The binder covered a surface of inorganic triphosphatase made of several β-strands, their adjoining loops and one flanking helix. Aliphatic and aromatic side chains lay across this surface, with charged residues among and around them. The binder, a miniprotein of 65 residues, met it mainly through its first two helices.

Target sequence: MTDGGNGDFEFERRFLLKDVPVDLLDAPALIVQSYFLAQDGFAIRLRVQASATDATLAASTSPLHVLEEHTFDFCALTVKGPTNGGTRYEAEREIDVNVGIEMIRRGGGRIVKTRYSAWLGADGWVIDVFGGANHPLVIAECERSGPVVDLQIPSFCLTEITDDRRFSNDYLSHTPYSGWAASFAAELAVSGPRFRQDFGHNARLPGE

Starting binder sequence: MNALYKELYEVFKALKEKFSGQPDSFIKAVGRKVVAKFEELAKEYGDEAAKEFIEALRELFDLNN

This is the structural model for those sequences.
Amino acid sequence: MTDGGNGDFEFERRFLLKDVPVDLLDAPALIVQSYFLAQDGFAIRLRVQASATDATLAASTSPLHVLEEHTFDFCALTVKGPTNGGTRYEAEREIDVNVGIEMIRRGGGRIVKTRYSAWLGADGWVIDVFGGANHPLVIAECERSGPVVDLQIPSFCLTEITDDRRFSNDYLSHTPYSGWAASFAAELAVSGPRFRQDFGHNARLPGE
Amino acid sequence: MNALYKELYEVFKALKEKFSGQPDSFIKAVGRKVVAKFEELAKEYGDEAAKEFIEALRELFDLNN
């Protein structure tokens, strides 16, 4: 099913993690994404996924080798338009996996990550553990059908990155985290952790 | 067109249909970027099989007017 952005917004919040919360992780999926095209606000994204695959990813991990070494069972192609008034039109279609793999091989900035699910209270979270040039980036996302208010924020969340474009997969695909992680750490040391307060009373879960 | 390009054509045809409620200028902008990317790749890999596919994409997105 493709969400074309017809008045609907993704209601998600995203966080940079200190560490991988290994005891909470479930449902691993190995993902390789390519921004086959990302120009002038338009994007064409390919995503292949190997379900039930808990791959350990390192800074040296090559997305292309991962494509060769694993069997993928899902592929989607997404076309996105420029952001306008807080929305971004998009259309997505499941496509043949072998077609998707070939498109990824032919170009575009590439991302490799293992995606996990985690349940915390009443909320489902997605945790992406990045490899390759984005190693050792770990991002948690919580998404709801409406505004994400009164969120219980796990103690392993270092700072909120919901509105920081540098952490978008698009940006990471051609400006990988390894190239600016030190600069971001310096920013964070100056500003301190930030969590959005315009979504009601956020609660921090007890520390480890 | 070979099997890869036939499948890709059907993918873009289906995606264009999902954009049916968008302005023609948006649909053509998507089409131009898709065509340009495949032209770039065909040149890079010496892929003569892509010529028919690229022309079919131009027709699909109405880029010849």

All structures and changes in binding were computationally predicted, not measured. Each mutant was compared with the parent sequence, meaning the best design up to that point.

## Mutant 1: F26S

The mutation F26S, in helix 2 of the binder, was disfavored by the calculation. The phenylalanine had rested against target F42 and G81, and with serine in its place no reliable binding pose emerged. Glycine leaves the backbone exposed for a flat ring to cover, a role that the small, polar serine probably could not fill. F26 was retained.

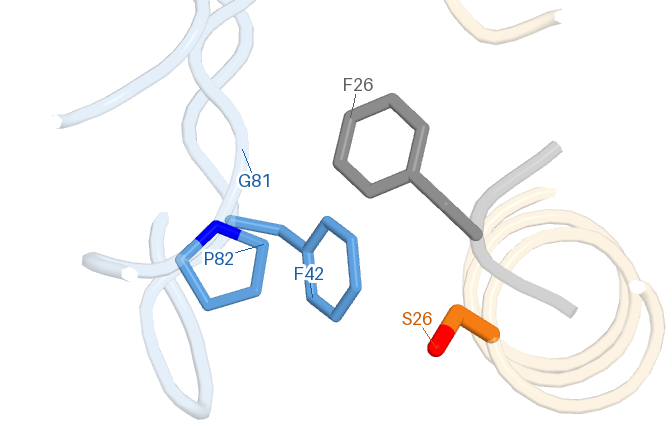
F26S beside target F42, G81 and P82, with the old side chain in gray, the new one in orange and target residues in blue. Here and below, any dashes link polar atoms that lie close in one sampled model; a bond that most other predictions lack is treated as absent in the text.

## Mutant 2: K33Y

Further along helix 2, K33Y was predicted to be tolerated, with no real gain or loss. The lysine had lain against target L37, D40 and F42 and formed a salt bridge with D40. Tyrosine kept these neighbors, added Q39 and replaced the salt bridge with a hydrogen bond. The extra packing may have balanced the lost charge pair. The parent sequence was unchanged.

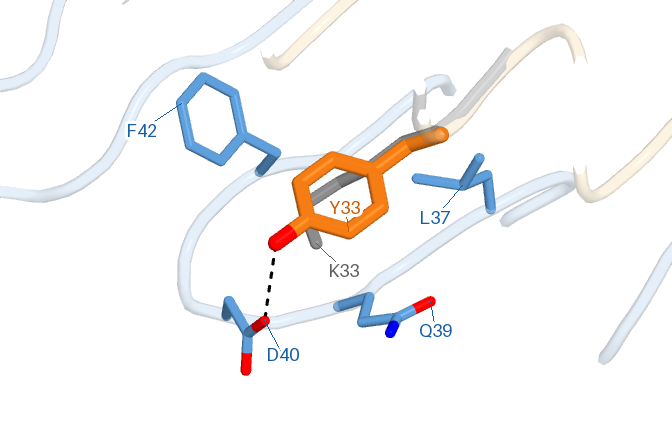
K33Y with target L37, Q39, D40 and F42.

## Mutant 3: E7Y

The calculation neither favored nor disfavored E7Y, in helix 1. Glutamate had touched target V99, while tyrosine also lay against D96 and hydrogen-bonded to its backbone. Elsewhere, binder K33 reached target Q39, but binder L4 lost target E102. These exchanges appeared to cancel, and E7 stayed.

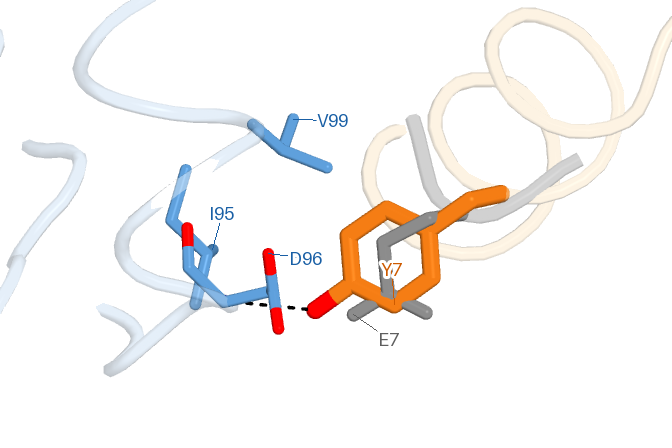
E7Y near target I95, D96 and V99.

## Mutant 4: L15Q

L15Q, also in helix 1, was predicted to be damaging. Leucine had sat on a nonpolar patch formed by L77, V79 and A91 of the target strands, and the mutant could not be placed on the target with confidence. Glutamine is of similar size, but its amide needs hydrogen-bond partners, which these side chains cannot supply. That mismatch was the likely cause, and the mutation was discarded.

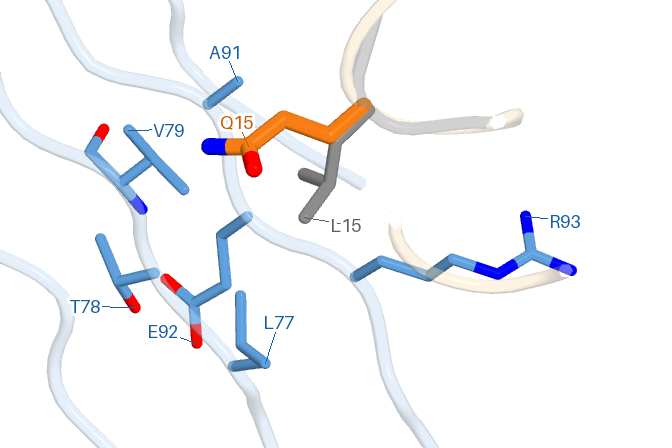
L15Q, superimposed on the parent's pose, with target L77, T78, V79, A91, E92 and R93.

## Mutant 5: L4Y

Near the start of helix 1, L4Y was strongly favored by the calculation. Leucine had contacted V99 and E102 on the target helix. Tyrosine preserved both contacts and extended to M103. Its larger ring probably covered more nonpolar surface, while its hydroxyl was compatible with the charged surroundings. This mutant became the parent sequence.

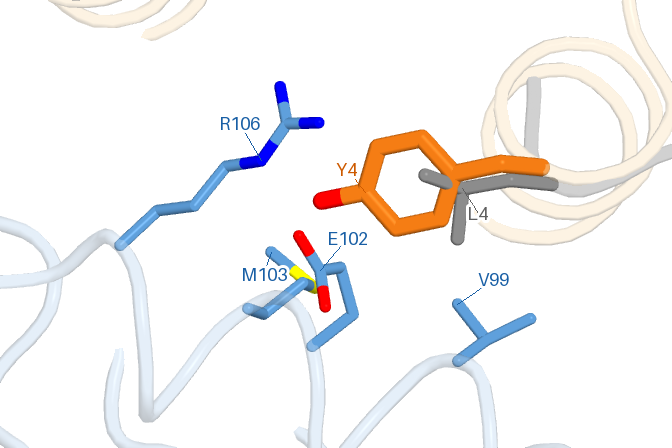
L4Y against target V99, E102, M103 and R106.

## Mutant 6: A14D

The helix 1 mutation A14D was predicted to be advantageous. Alanine had simply touched target R93, whereas aspartate kept the contact and added a salt bridge. Binder E7 also gained a salt bridge to R93 and a hydrogen bond to the backbone of target D96, and binder Y4 reached target R106. Pairing the arginine with an acid was the most direct explanation, although the other new contacts may have contributed. A14D was carried forward with L4Y.

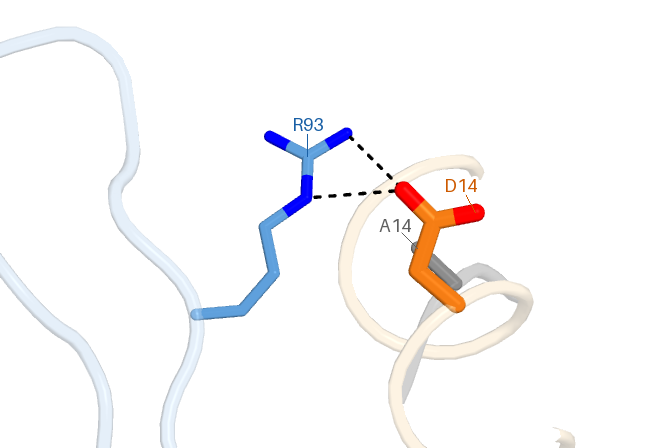
A14D next to target R93.

## Mutant 7: V34R

V34R, in helix 2, was strongly disfavored by the calculation. Valine had only grazed target L37 and I44, yet the arginine mutant had no dependable pose. A long, charged side chain presumably found neither room nor a countercharge beside these hydrophobic residues. Even a position with little contact can therefore be restrictive, and V34 was kept.

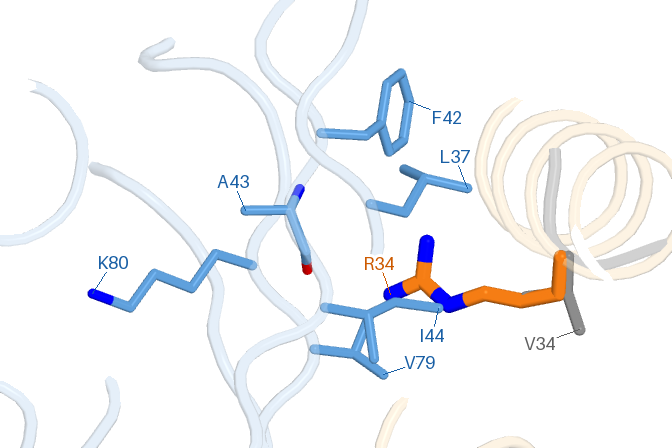
V34R, overlaid on the parent's pose, with target L37, F42, A43, I44, V79 and K80.

## Mutant 8: K18T

K18T, late in helix 1, was predicted to be damaging. Lysine had stretched across target A91 to hydrogen-bond with the backbone of E92. Threonine lost both interactions, although it kept a backbone hydrogen bond to target Y89 and added another bond to that residue. Binder L15 gained target V79, but Y4 lost target R106, and E7 lost its polar links to target R93 and D96. The reach of lysine seemed to be worth more than the new contacts, and K18 remained.

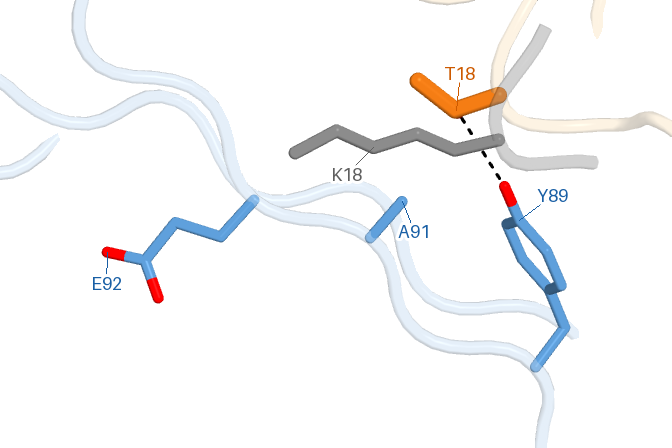
K18T with target Y89, A91 and E92.

## Mutant 9: E7G

Removing a helix 1 side chain through E7G was heavily disfavored by the calculation. In this parent, glutamate touched target D96 and V99, bonded to the D96 backbone and paired with R93. Glycine made no lasting contact, and binder V11 and K37 lost target R93 and L37, respectively. Because tyrosine had been tolerated in an earlier parent, the penalty probably reflected lost contacts and the poor helix propensity of glycine more than lost charge. The mutation was not adopted.

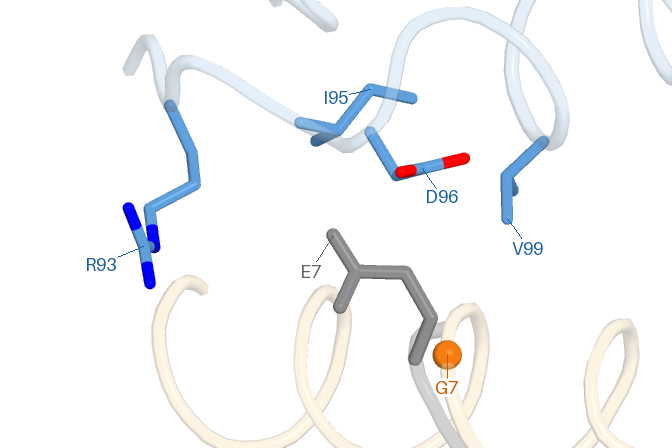
E7G near target R93, I95, D96 and V99.

## Mutant 10: V11E

In the middle of helix 1, V11E was predicted to be severely damaging. Valine had fitted among target L77, R93 and I95. Glutamate kept I95 and formed a salt bridge with R93, but no longer touched L77, which binder L15 now contacted. Meanwhile, binder E7 lost its own bridge to R93, and Y4 lost target V99 and M103. The new charge apparently traded one salt bridge for another while disturbing hydrophobic packing, so V11 was retained.

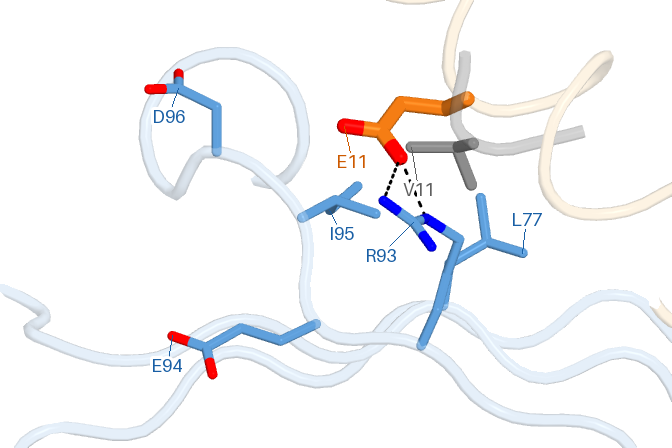
V11E among target L77, R93, E94, I95 and D96.

## Mutant 11: K33N

K33N, in helix 2, was neutral in the calculation. Asparagine still touched target L37 and F42 but gave up all contact with D40, while binder F26 gained target P82. The result suggested that the lysine's salt bridge contributed little overall, as is common when a charge pair competes with water. The parent sequence stayed as it was.

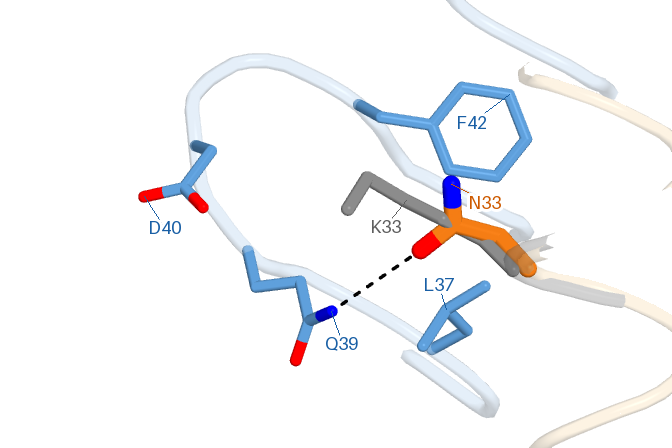
K33N with target L37, Q39, D40 and F42.

## Mutant 12: Y5R

The helix 1 mutation Y5R was strongly disfavored by the calculation. Tyrosine had hydrogen-bonded to target R106, whereas arginine found no stable partner. Binder Y4 also lost target M103 and R106, and binder F12 lost target I44. Placing a positive charge near R106 may have loosened this end of the helix through repulsion. Y5 was kept.

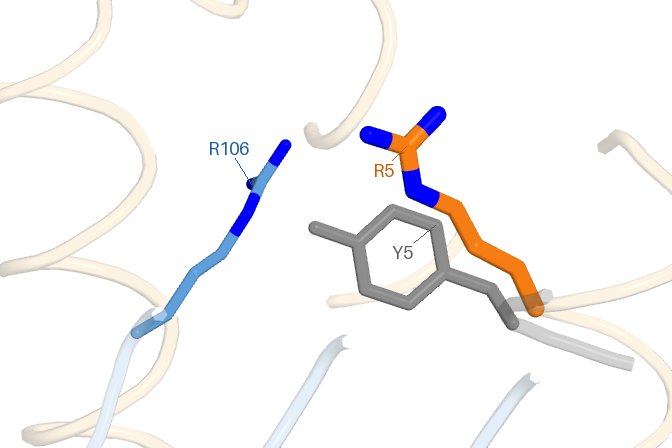
Y5R beside target R106.

## Mutant 13: K33L

The calculation favored K33L. Leucine gave up the salt bridge to target D40, kept L37 and F42, and added Q39. Tyrosine had also reached Q39 without benefit, so that contact alone was an unlikely explanation. More plausibly, a compact, wholly nonpolar side chain suited L37 and F42 better than lysine, tyrosine or asparagine did. K33L joined L4Y and A14D in the parent sequence.

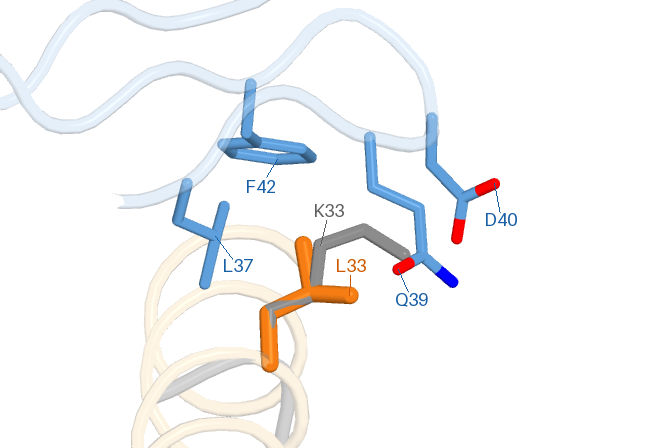
K33L with target L37, Q39, D40 and F42.

## Mutant 14: F26W

Enlarging a helix 2 ring through F26W was predicted to be tolerated, but brought no advantage. Tryptophan contacted target F42, G81 and Y89, just as phenylalanine did in this parent, while binder V30 lost target V79. Either ring appeared sufficient to cover the site, and F26 stayed.

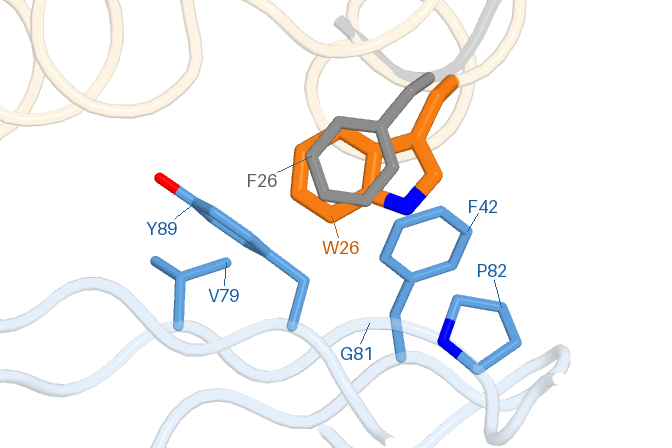
F26W among target F42, V79, G81, P82 and Y89.

## Mutant 15: F26N

At the same position, F26N was disfavored by the calculation. Asparagine retained target F42 but not G81 or Y89, and binder V30 and K37 lost target V79 and L37, respectively. Together with the serine and tryptophan mutants, this pointed to a need for a broad hydrophobic side chain. The mutation was set aside.

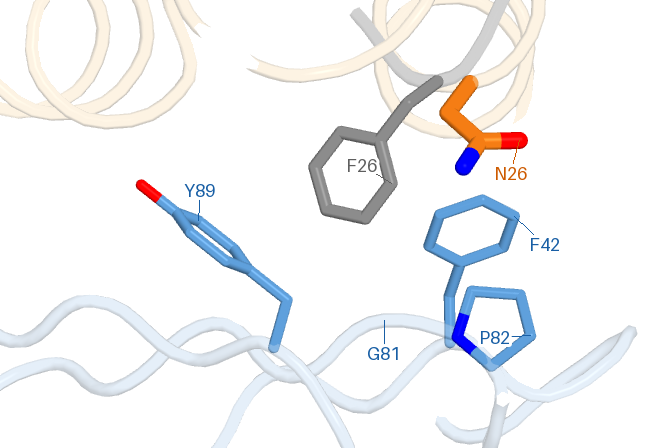
F26N near target F42, G81, P82 and Y89.

## Mutant 16: L15D

L15D, in helix 1, was predicted to be highly damaging. Leucine had lain along target A91, E92 and R93, and aspartate replaced this packing with a salt bridge to R93. Binder K18 came close to the like charge of R93, Y4 lost target M103 and R106, and E7 lost its bond to the target D96 backbone. As with glutamine, a polar group seemed a poor substitute for leucine against the strands, even when it found a partner. L15 was retained.

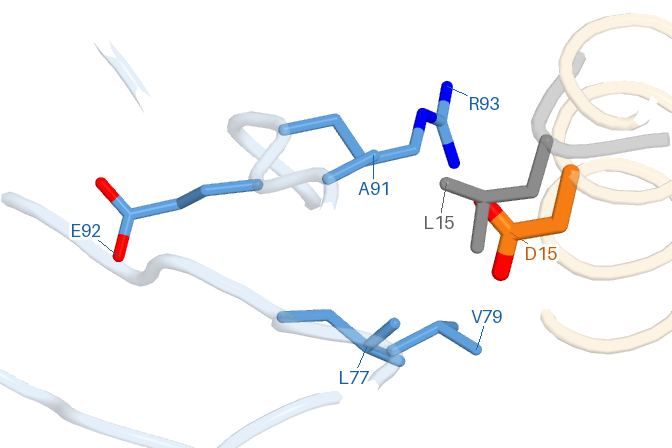
L15D with target L77, V79, A91, E92 and R93.

## The resulting design

The best design carried L4Y, A14D and K33L. The calculation favored it strongly over the starting sequence, and its interface was predicted with confidence.

Final binder sequence: MNAYYKELYEVFKDLKEKFSGQPDSFIKAVGRLVVAKFEELAKEYGDEAAKEFIEALRELFDLNN

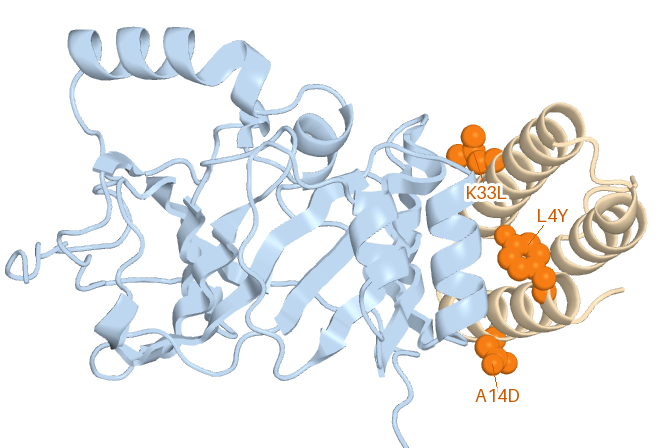
The final complex, with the target in pale blue, the binder in pale orange and the side chains changed by L4Y, A14D and K33L as orange spheres.

Along binder helix 1, the predictions favored tyrosine at position 4 to cover the target helix around V99 and M103, and tyrosine at position 5 to hydrogen-bond with target R106. They favored nonpolar side chains at positions 11 and 15 against the strands, with an aspartate beside them at position 14 to pair with target R93. Position 7 accepted glutamate or tyrosine, both able to reach target D96 and V99, and position 18 fared better with the long lysine than with threonine. Along helix 2, the preference was for hydrophobic cover around target F42, supplied by an aromatic ring at position 26 and leucine at position 33.

The predictions disfavored small polar residues at binder position 26, glycine at position 7, arginine at position 5 or 34, and polar or acidic replacements at positions 11 and 15. Acids at positions 11, 14 and 15 all formed a modelled salt bridge with target R93, but only the one at position 14 was advantageous. On this surface, a new charge pair was favored where it left the hydrophobic packing intact.